The target is a putative MarR family transcriptional regulator from Mycobacteriales, and the sequence used here may represent one domain of it.

Target sequence: MSEWLDERSMQAWLAYVQMRMKVEGEIAFGLERDGLSGADYEVLASLSAQSDGSMRAKDLARAMNWHKARLSRQLARMDKRGLLTRAQAPDDARGIVVTLSTRGRSTLDGAAPKHAALIRRIFAEQLTEPEAAALISLSAKVIAAVDNEHQID

Its binding site is built mostly from helices, with small contributions from a strand and a loop. The binder is a 120-residue nanobody, numbered sequentially along its chain rather than by an antibody scheme.

Starting nanobody: QVQLQESGGGLVQPGGSLRLSCAASGLILKLFNASWYRQAPGKERELVATTSSINGSTQYADSVKGRFTISRDNAKNTVSLQMNSLKPEDTAVYYCNLRKLGPPDKLDYWGQGTQVTVSS

Backbone model:
Amino acid sequence: MSEWLDERSMQAWLAYVQMRMKVEGEIAFGLERDGLSGADYEVLASLSAQSDGSMRAKDLARAMNWHKARLSRQLARMDKRGLLTRAQAPDDARGIVVTLSTRGRSTLDGAAPKHAALIRRIFAEQLTEPEAAALISLSAKVIAAVDNEHQID
Amino acid sequence: QVQLQESGGGLVQPGGSLRLSCAASGLILKLFNASWYRQAPGKERELVATTSSINGSTQYADSVKGRFTISRDNAKNTVSLQMNSLKPEDTAVYYCNLRKLGPPDKLDYWGQGTQVTVSS
């Protein structure tokens, strides 16, 4: 007998893991038609959320909860594809500013409506009001617990 | 239902202090840029202070720099504005604002406001 989790917690954990894998897989299949990975989409979406389409690479890594090395490799691949540009920060010779390109924005704009429609079908339409409220509450607690473990601001 | 409830306003003498609080429910505060705005009678609403959801950086209107401090507590889902060295021109209704710029859509939430009156 496993001492890992009690039965209710085990079933909830299994449900979460399976839901995450299925949703992430469907998102990846949908984005593939636009030539994007899930990681590509998240970078583009994060940059698009900025009013000038630009972020410091360190802030982007923090927003995505990624290590800097992982983000650097992702950005290099996307730069080669013309989806974004990287430039030295004006105030910091070691700092990098990442900017959404015209091609990156066009690609994101083409993908975003289809991505939203998919999320609506497989996720939003499956929720009741109590389920949505519970998910918001649960997510806030788990995110706080994760932040405590990694001391992320 | 998202709700923002401000508190902590009131009447104070010049040079005094007040601490405004904004309690948020129905959302995850960490995801939002948080700001305080104010509006005096007959004037347009103006930005007072803002703090970034990404890196916690803060920006202040020139008129309040050094006197006001915005802070947030993501665990308690609250945003605060510490107001020191208050002046009559700080008299206004103060509004809490939580904003998340896309994707997929922009979210923009406002409280009902709390009155701050600095009597000379």

At the outset, I28 in the nanobody's CDR1 loop rests against target S139 and A140, while binder K30 meets target I143 and D147. In CDR2, I54 lies on target M55 and D59, and binder N55 hydrogen-bonds to that aspartate. In CDR3, L101 and P103 touch target A49 and A45, respectively.

All structures and effects on binding described here come from computation, not from experiment. Each round mutates the parent, the best nanobody found up to that point.

## Round 1: P103->V

Valine replaces P103, the CDR3 proline that sits against A45 in a target helix. Predicted binding is much weaker, and the starting design remains the parent. The variant cannot be placed reliably on the target. Proline restrains the backbone, so valine may loosen the loop without offering enough in return.

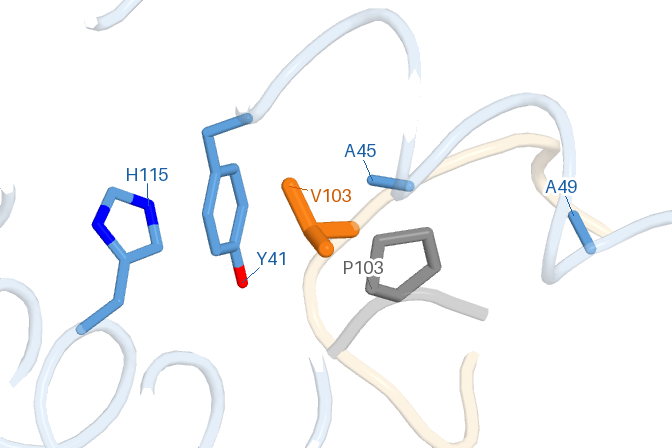
P103->V near target Y41, A45, A49 and H115, with the old side chain gray, the new one orange and target residues blue. Only one of the repeated predictions is pictured each time, with dashes for its possible hydrogen bonds; some don't hold up in repeat predictions, and the text doesn't count them.

## Round 2: L101->T

L101, a CDR3 leucine in contact with target A49, becomes threonine. This strengthens predicted binding, and the mutation is carried forward. T101 forms a hydrogen bond to the backbone of target A49. The gain plausibly comes from its hydroxyl, which can engage a polar main-chain group as leucine's hydrocarbon side chain cannot.

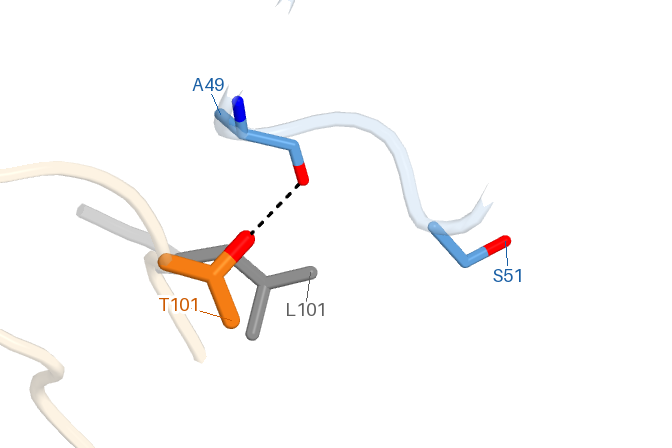
L101->T beside target A49 and S51.

## Round 3: I54->R

In CDR2, I54 lies across target M55 and D59 and is changed to arginine. Predicted binding weakens, so isoleucine stays. No dependable bound arrangement emerges. Although arginine could in principle pair with the aspartate, the result suggests that compact nonpolar packing is worth more here than a complementary charge.

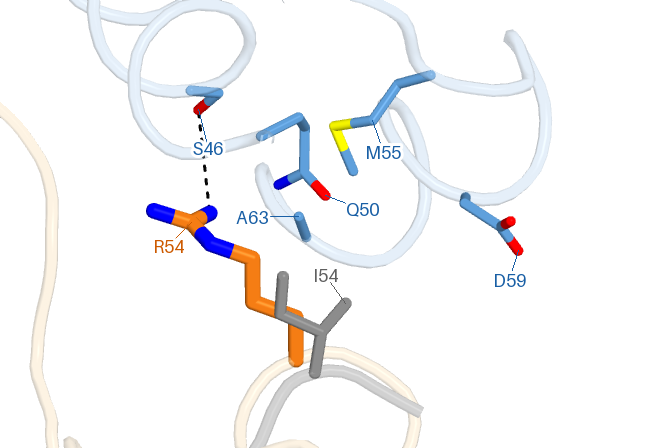
I54->R with target S46, Q50, M55, D59 and A63.

## Round 4: P103->Y

Tyrosine takes the place of P103, which in the current parent touches target A45 and L108. Predicted binding is about the same, and the parent is kept. Y103 lies against target S48, L108 and A112 and hydrogen-bonds to target D109. These contacts may just repay the loss of proline's rigidity and fit.

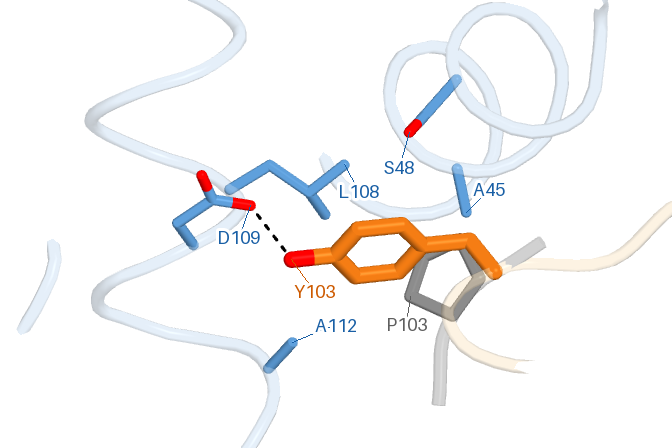
P103->Y among target A45, S48, L108, D109 and A112.

## Round 5: T101->V

T101, hydrogen-bonded to the backbone of target A49, is exchanged for valine. The result is weaker predicted binding, and threonine is retained. V101 only grazes target Q50; elsewhere, binder P103 loses target L108 while binder I28 gains target I136. Valine has nearly threonine's shape but a methyl in place of the hydroxyl, which points to the polar group as the useful feature.

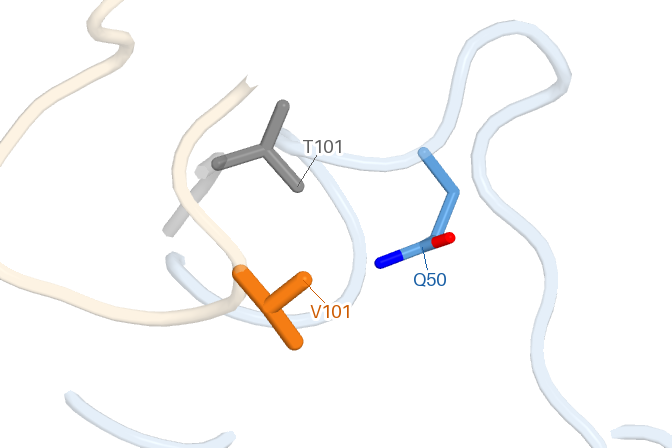
T101->V near target Q50, with the old binder laid onto the new pose.

## Round 6: I28->T and T101->V

I28 of CDR1, nestled against target S139, A140 and I143, becomes threonine, while valine again replaces T101, the partner of the target A49 backbone. Predicted binding is far weaker, and neither mutation is kept. The model gives no trustworthy placement. Since T101->V alone costs less in the same parent, the smaller, more polar residue at 28 probably adds to the damage.

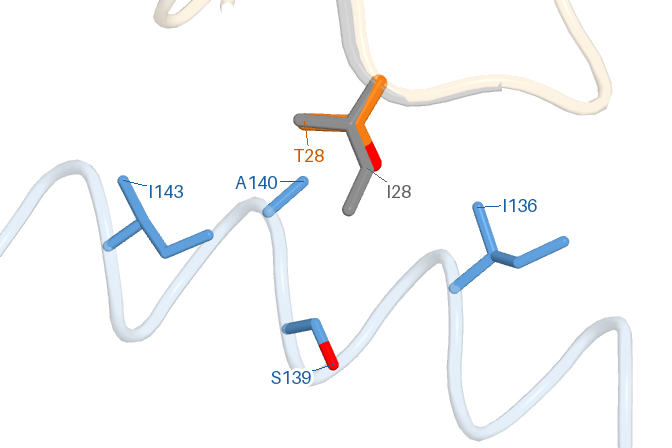
I28->T by target I136, S139, A140 and I143, with the variant laid onto the earlier design's pose.

## Round 7: P104->I

P104 in CDR3 contacts target A116 and is mutated to isoleucine. The variant is predicted to bind more strongly and becomes the parent. I104 brushes target A112, P113 and A116, while binder T101 loses its hydrogen bond to target A49. A larger hydrophobic side chain may suit this nonpolar patch, though such light contacts do not fully explain the gain.

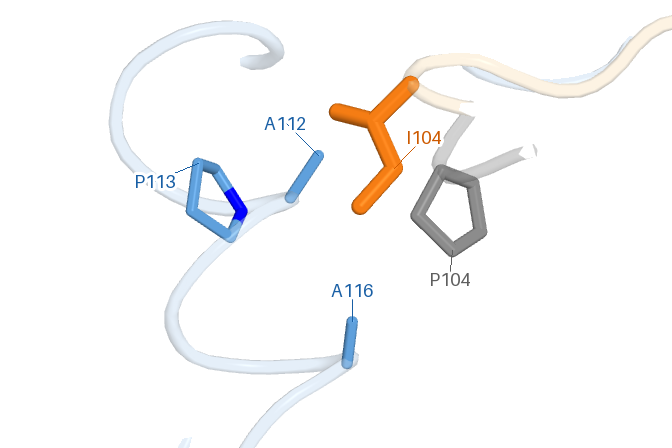
P104->I with target A112, P113 and A116.

## Round 8: I28->H

Histidine is substituted for I28 where it meets the target helix at S139, A140 and I143. Predicted binding weakens sharply, leaving the parent in place. With the variant's position uncertain, no new contacts can be assigned. A flat, polar ring is probably a poor substitute for an aliphatic group on this surface.

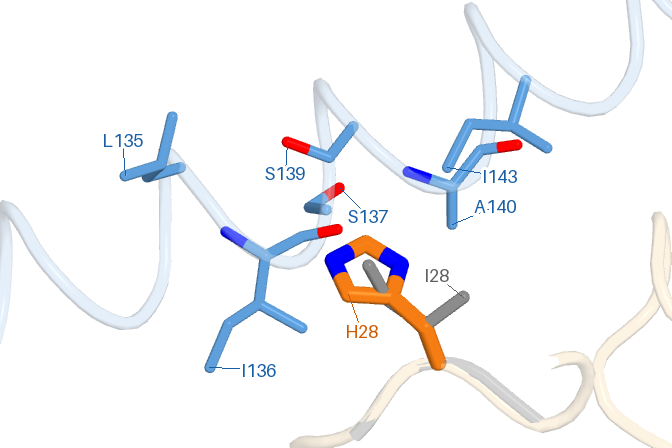
I28->H laid onto the earlier design's pose, near target residues including I136, S139, A140 and I143.

## Round 9: I28->L

The same isoleucine, still against target S139, A140 and I143, now becomes its isomer leucine. Little changes in predicted binding, and I28 stays. L28 keeps target S139 and A140 and reaches I136 instead of I143. The surface appears to accept different branching when size and hydrophobicity are preserved.

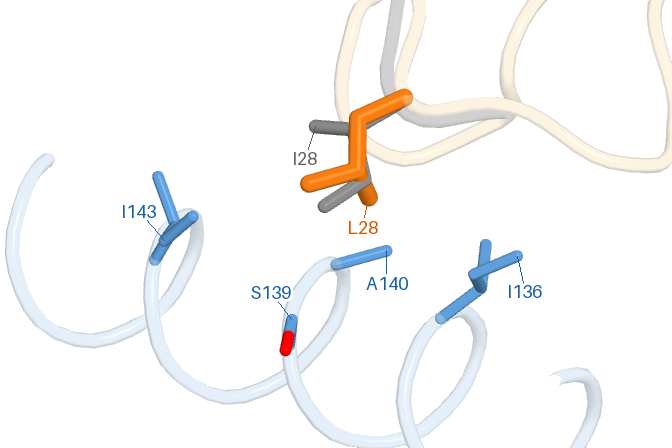
I28->L alongside target I136, S139, A140 and I143.

## Round 10: P103->G

P103, resting on target A45, is reduced to glycine. Much weaker predicted binding follows, and the proline is retained. G103 scarcely reaches target A45, although binder T101 recovers its hydrogen bond to the target A49 backbone. Glycine removes packing surface and frees the main chain, losses that likely outweigh the restored bond.

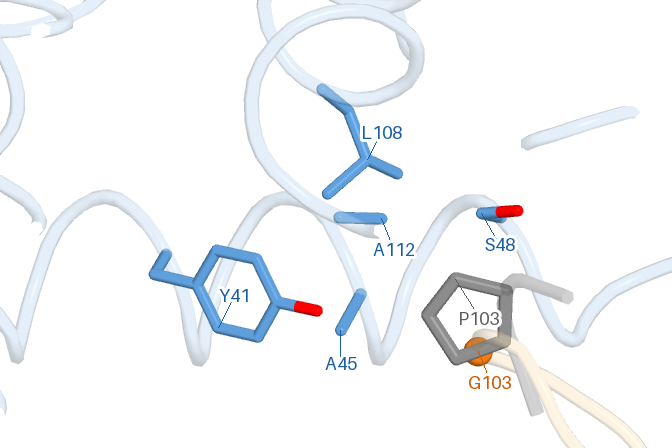
P103->G amid target Y41, A45, S48, L108 and A112.

## Round 11: F32->Y and D105->F

F32 in CDR1 becomes tyrosine, and D105 in CDR3 becomes phenylalanine; neither original residue has a persistent contact with the target. Predicted binding is stronger, and both mutations pass into the parent. The new residues make no lasting target contact either, and binder I28 loses touch with target I143, so the contacts do not explain the result. An effect on loop shape is possible, but neither mutation can be credited alone.

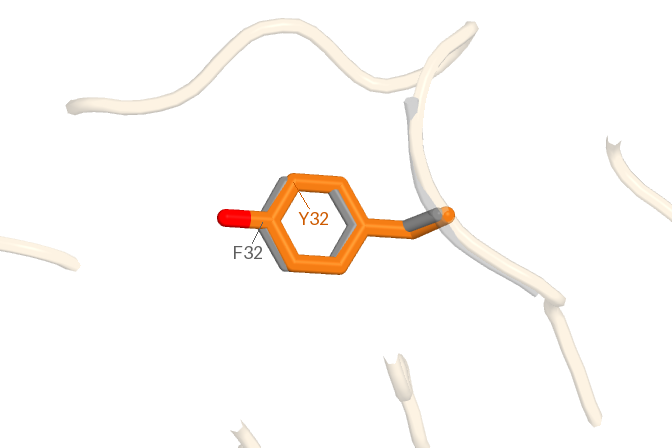
F32->Y, with no target residue close enough to be drawn.

## Round 12: I28->S

Serine replaces I28, which now lies on target S139 and A140. The variant is predicted to bind far more weakly and is set aside. S28 makes only glancing contact with target I136 and A140. It seems too short and polar to cover the helix face as isoleucine or leucine does.

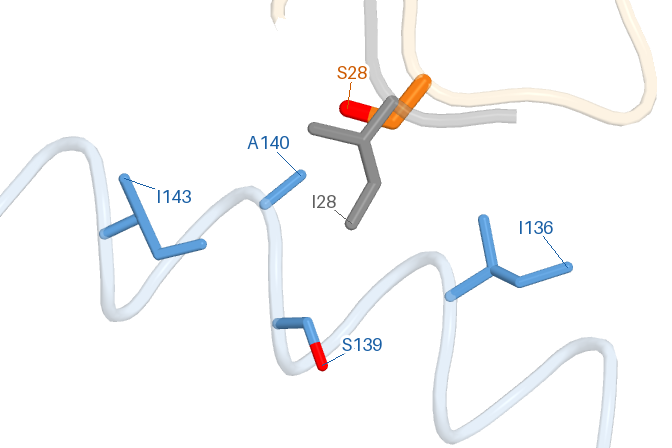
I28->S near target I136, S139, A140 and I143.

## Round 13: L27->R and I28->G

Neighbouring CDR1 residues change together: L27, which skims target I136, to arginine, and I28, seated on target S139 and A140, to glycine. Predicted binding is again much weaker, and the parent stands. No reliable complex is obtained. Removing the side chain at 28 could account for this, given the serine result, but the arginine's share cannot be separated.

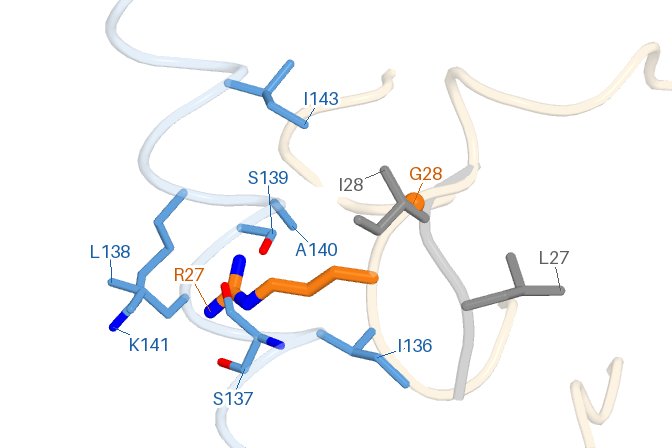
L27->R and I28->G laid onto the earlier design's pose, beside target I136 through K141 and I143.

## Round 14: K30->H

K30 in CDR1 runs along target I143 and forms a salt bridge with target D147. Changing it to histidine weakens predicted binding, so lysine is kept. H30 still contacts target I143, but the salt bridge is gone. Histidine is shorter and mostly uncharged at neutral pH, which suggests that lysine's reach and charge matter beyond its packing.

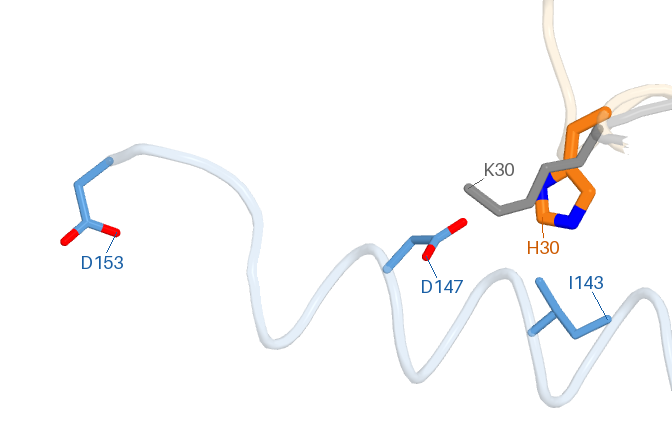
K30->H with target I143, D147 and D153.

## Round 15: I104->Y

I104, which in this parent is settled against target A112, P113 and A116, becomes tyrosine. Predicted binding holds roughly level, and isoleucine remains. Y104 covers the same patch, while binder P103 gains contact with target Y41 and binder T101 loses contact with target A49. The patch apparently accommodates either an aliphatic or an aromatic group, with no clear reward for extra bulk.

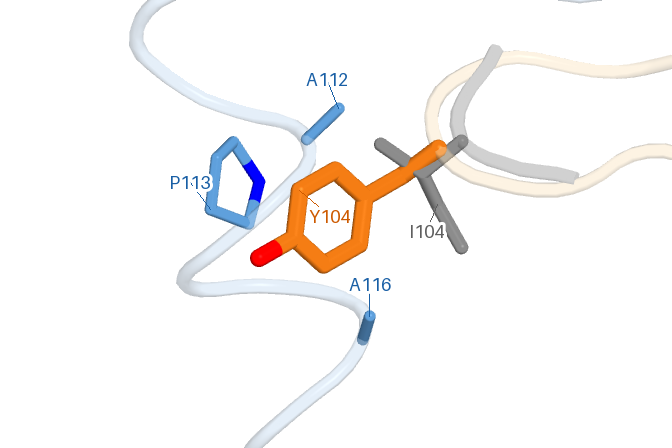
I104->Y beside target A112, P113 and A116.

## Round 16: K30->L and I54->K

Leucine replaces K30, the partner of target I143 and D147, and lysine replaces I54, which lies on target M55 and D59. Together they make predicted binding far weaker, and neither is adopted. L30 keeps target I143 but cannot form the salt bridge, while K54 leaves isoleucine's partners for target A63. Both losses echo earlier single mutations at these positions and may contribute, in unknown proportions.

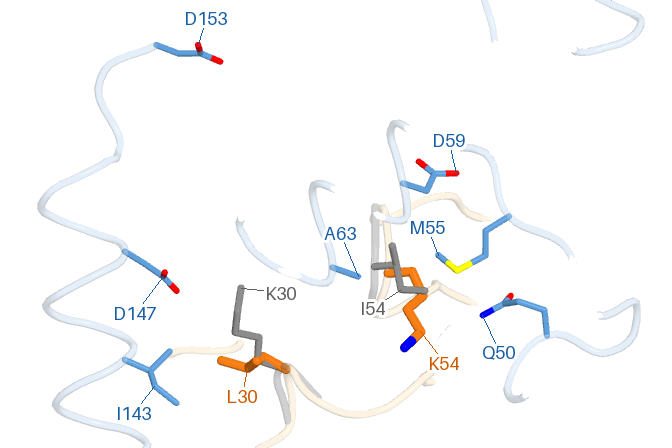
I54->K and K30->L with target Q50, M55, D59, A63, I143, D147 and D153.

## The resulting design

The best design carries L101->T, P104->I, F32->Y and D105->F. Its predicted binding is much stronger than that of the starting nanobody, and its interface is modelled with moderate confidence.

Final nanobody: QVQLQESGGGLVQPGGSLRLSCAASGLILKLYNASWYRQAPGKERELVATTSSINGSTQYADSVKGRFTISRDNAKNTVSLQMNSLKPEDTAVYYCNLRKTGPIFKLDYWGQGTQVTVSS

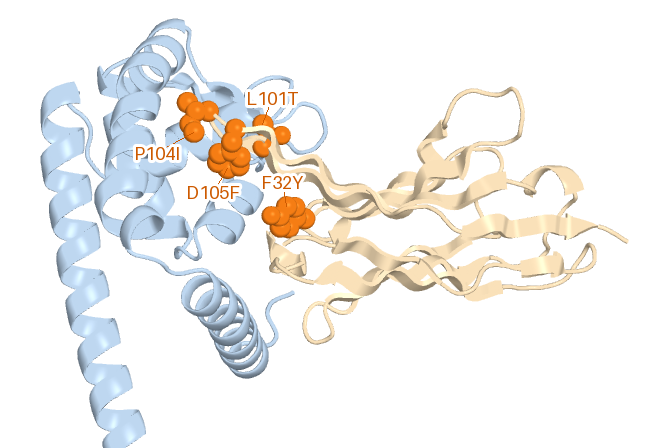
The whole final complex, with the target pale blue, the binder pale orange and side chains that differ from the start as orange spheres.

## What the target asks of a binder

In CDR1, the predictions favor a sizeable aliphatic residue at 28, isoleucine or leucine, against target S139 and A140. They also favor lysine at 30, which combines packing on target I143 with a salt bridge to target D147. In CDR2, they prefer isoleucine at 54 over target M55 and D59. Binder N55 also hydrogen-bonds to target D59, though no round tests its importance.

In CDR3, the predictions favor threonine at 101 beside target A49, even though the final model shows packing there rather than the hydrogen bond. Proline suits 103, against target A45 and L108, and of the replacements tried only tyrosine matches it. Position 104 does best with a substantial side chain, isoleucine or tyrosine, over target A112, P113 and A116. Binder Y32 and F105 are favored as a pair, for reasons the contacts leave open.

The changes to avoid, on these predictions, are small or polar residues at 28, loss of the positive charge at 30, long cationic side chains at 54, valine at 101, and valine or glycine at 103.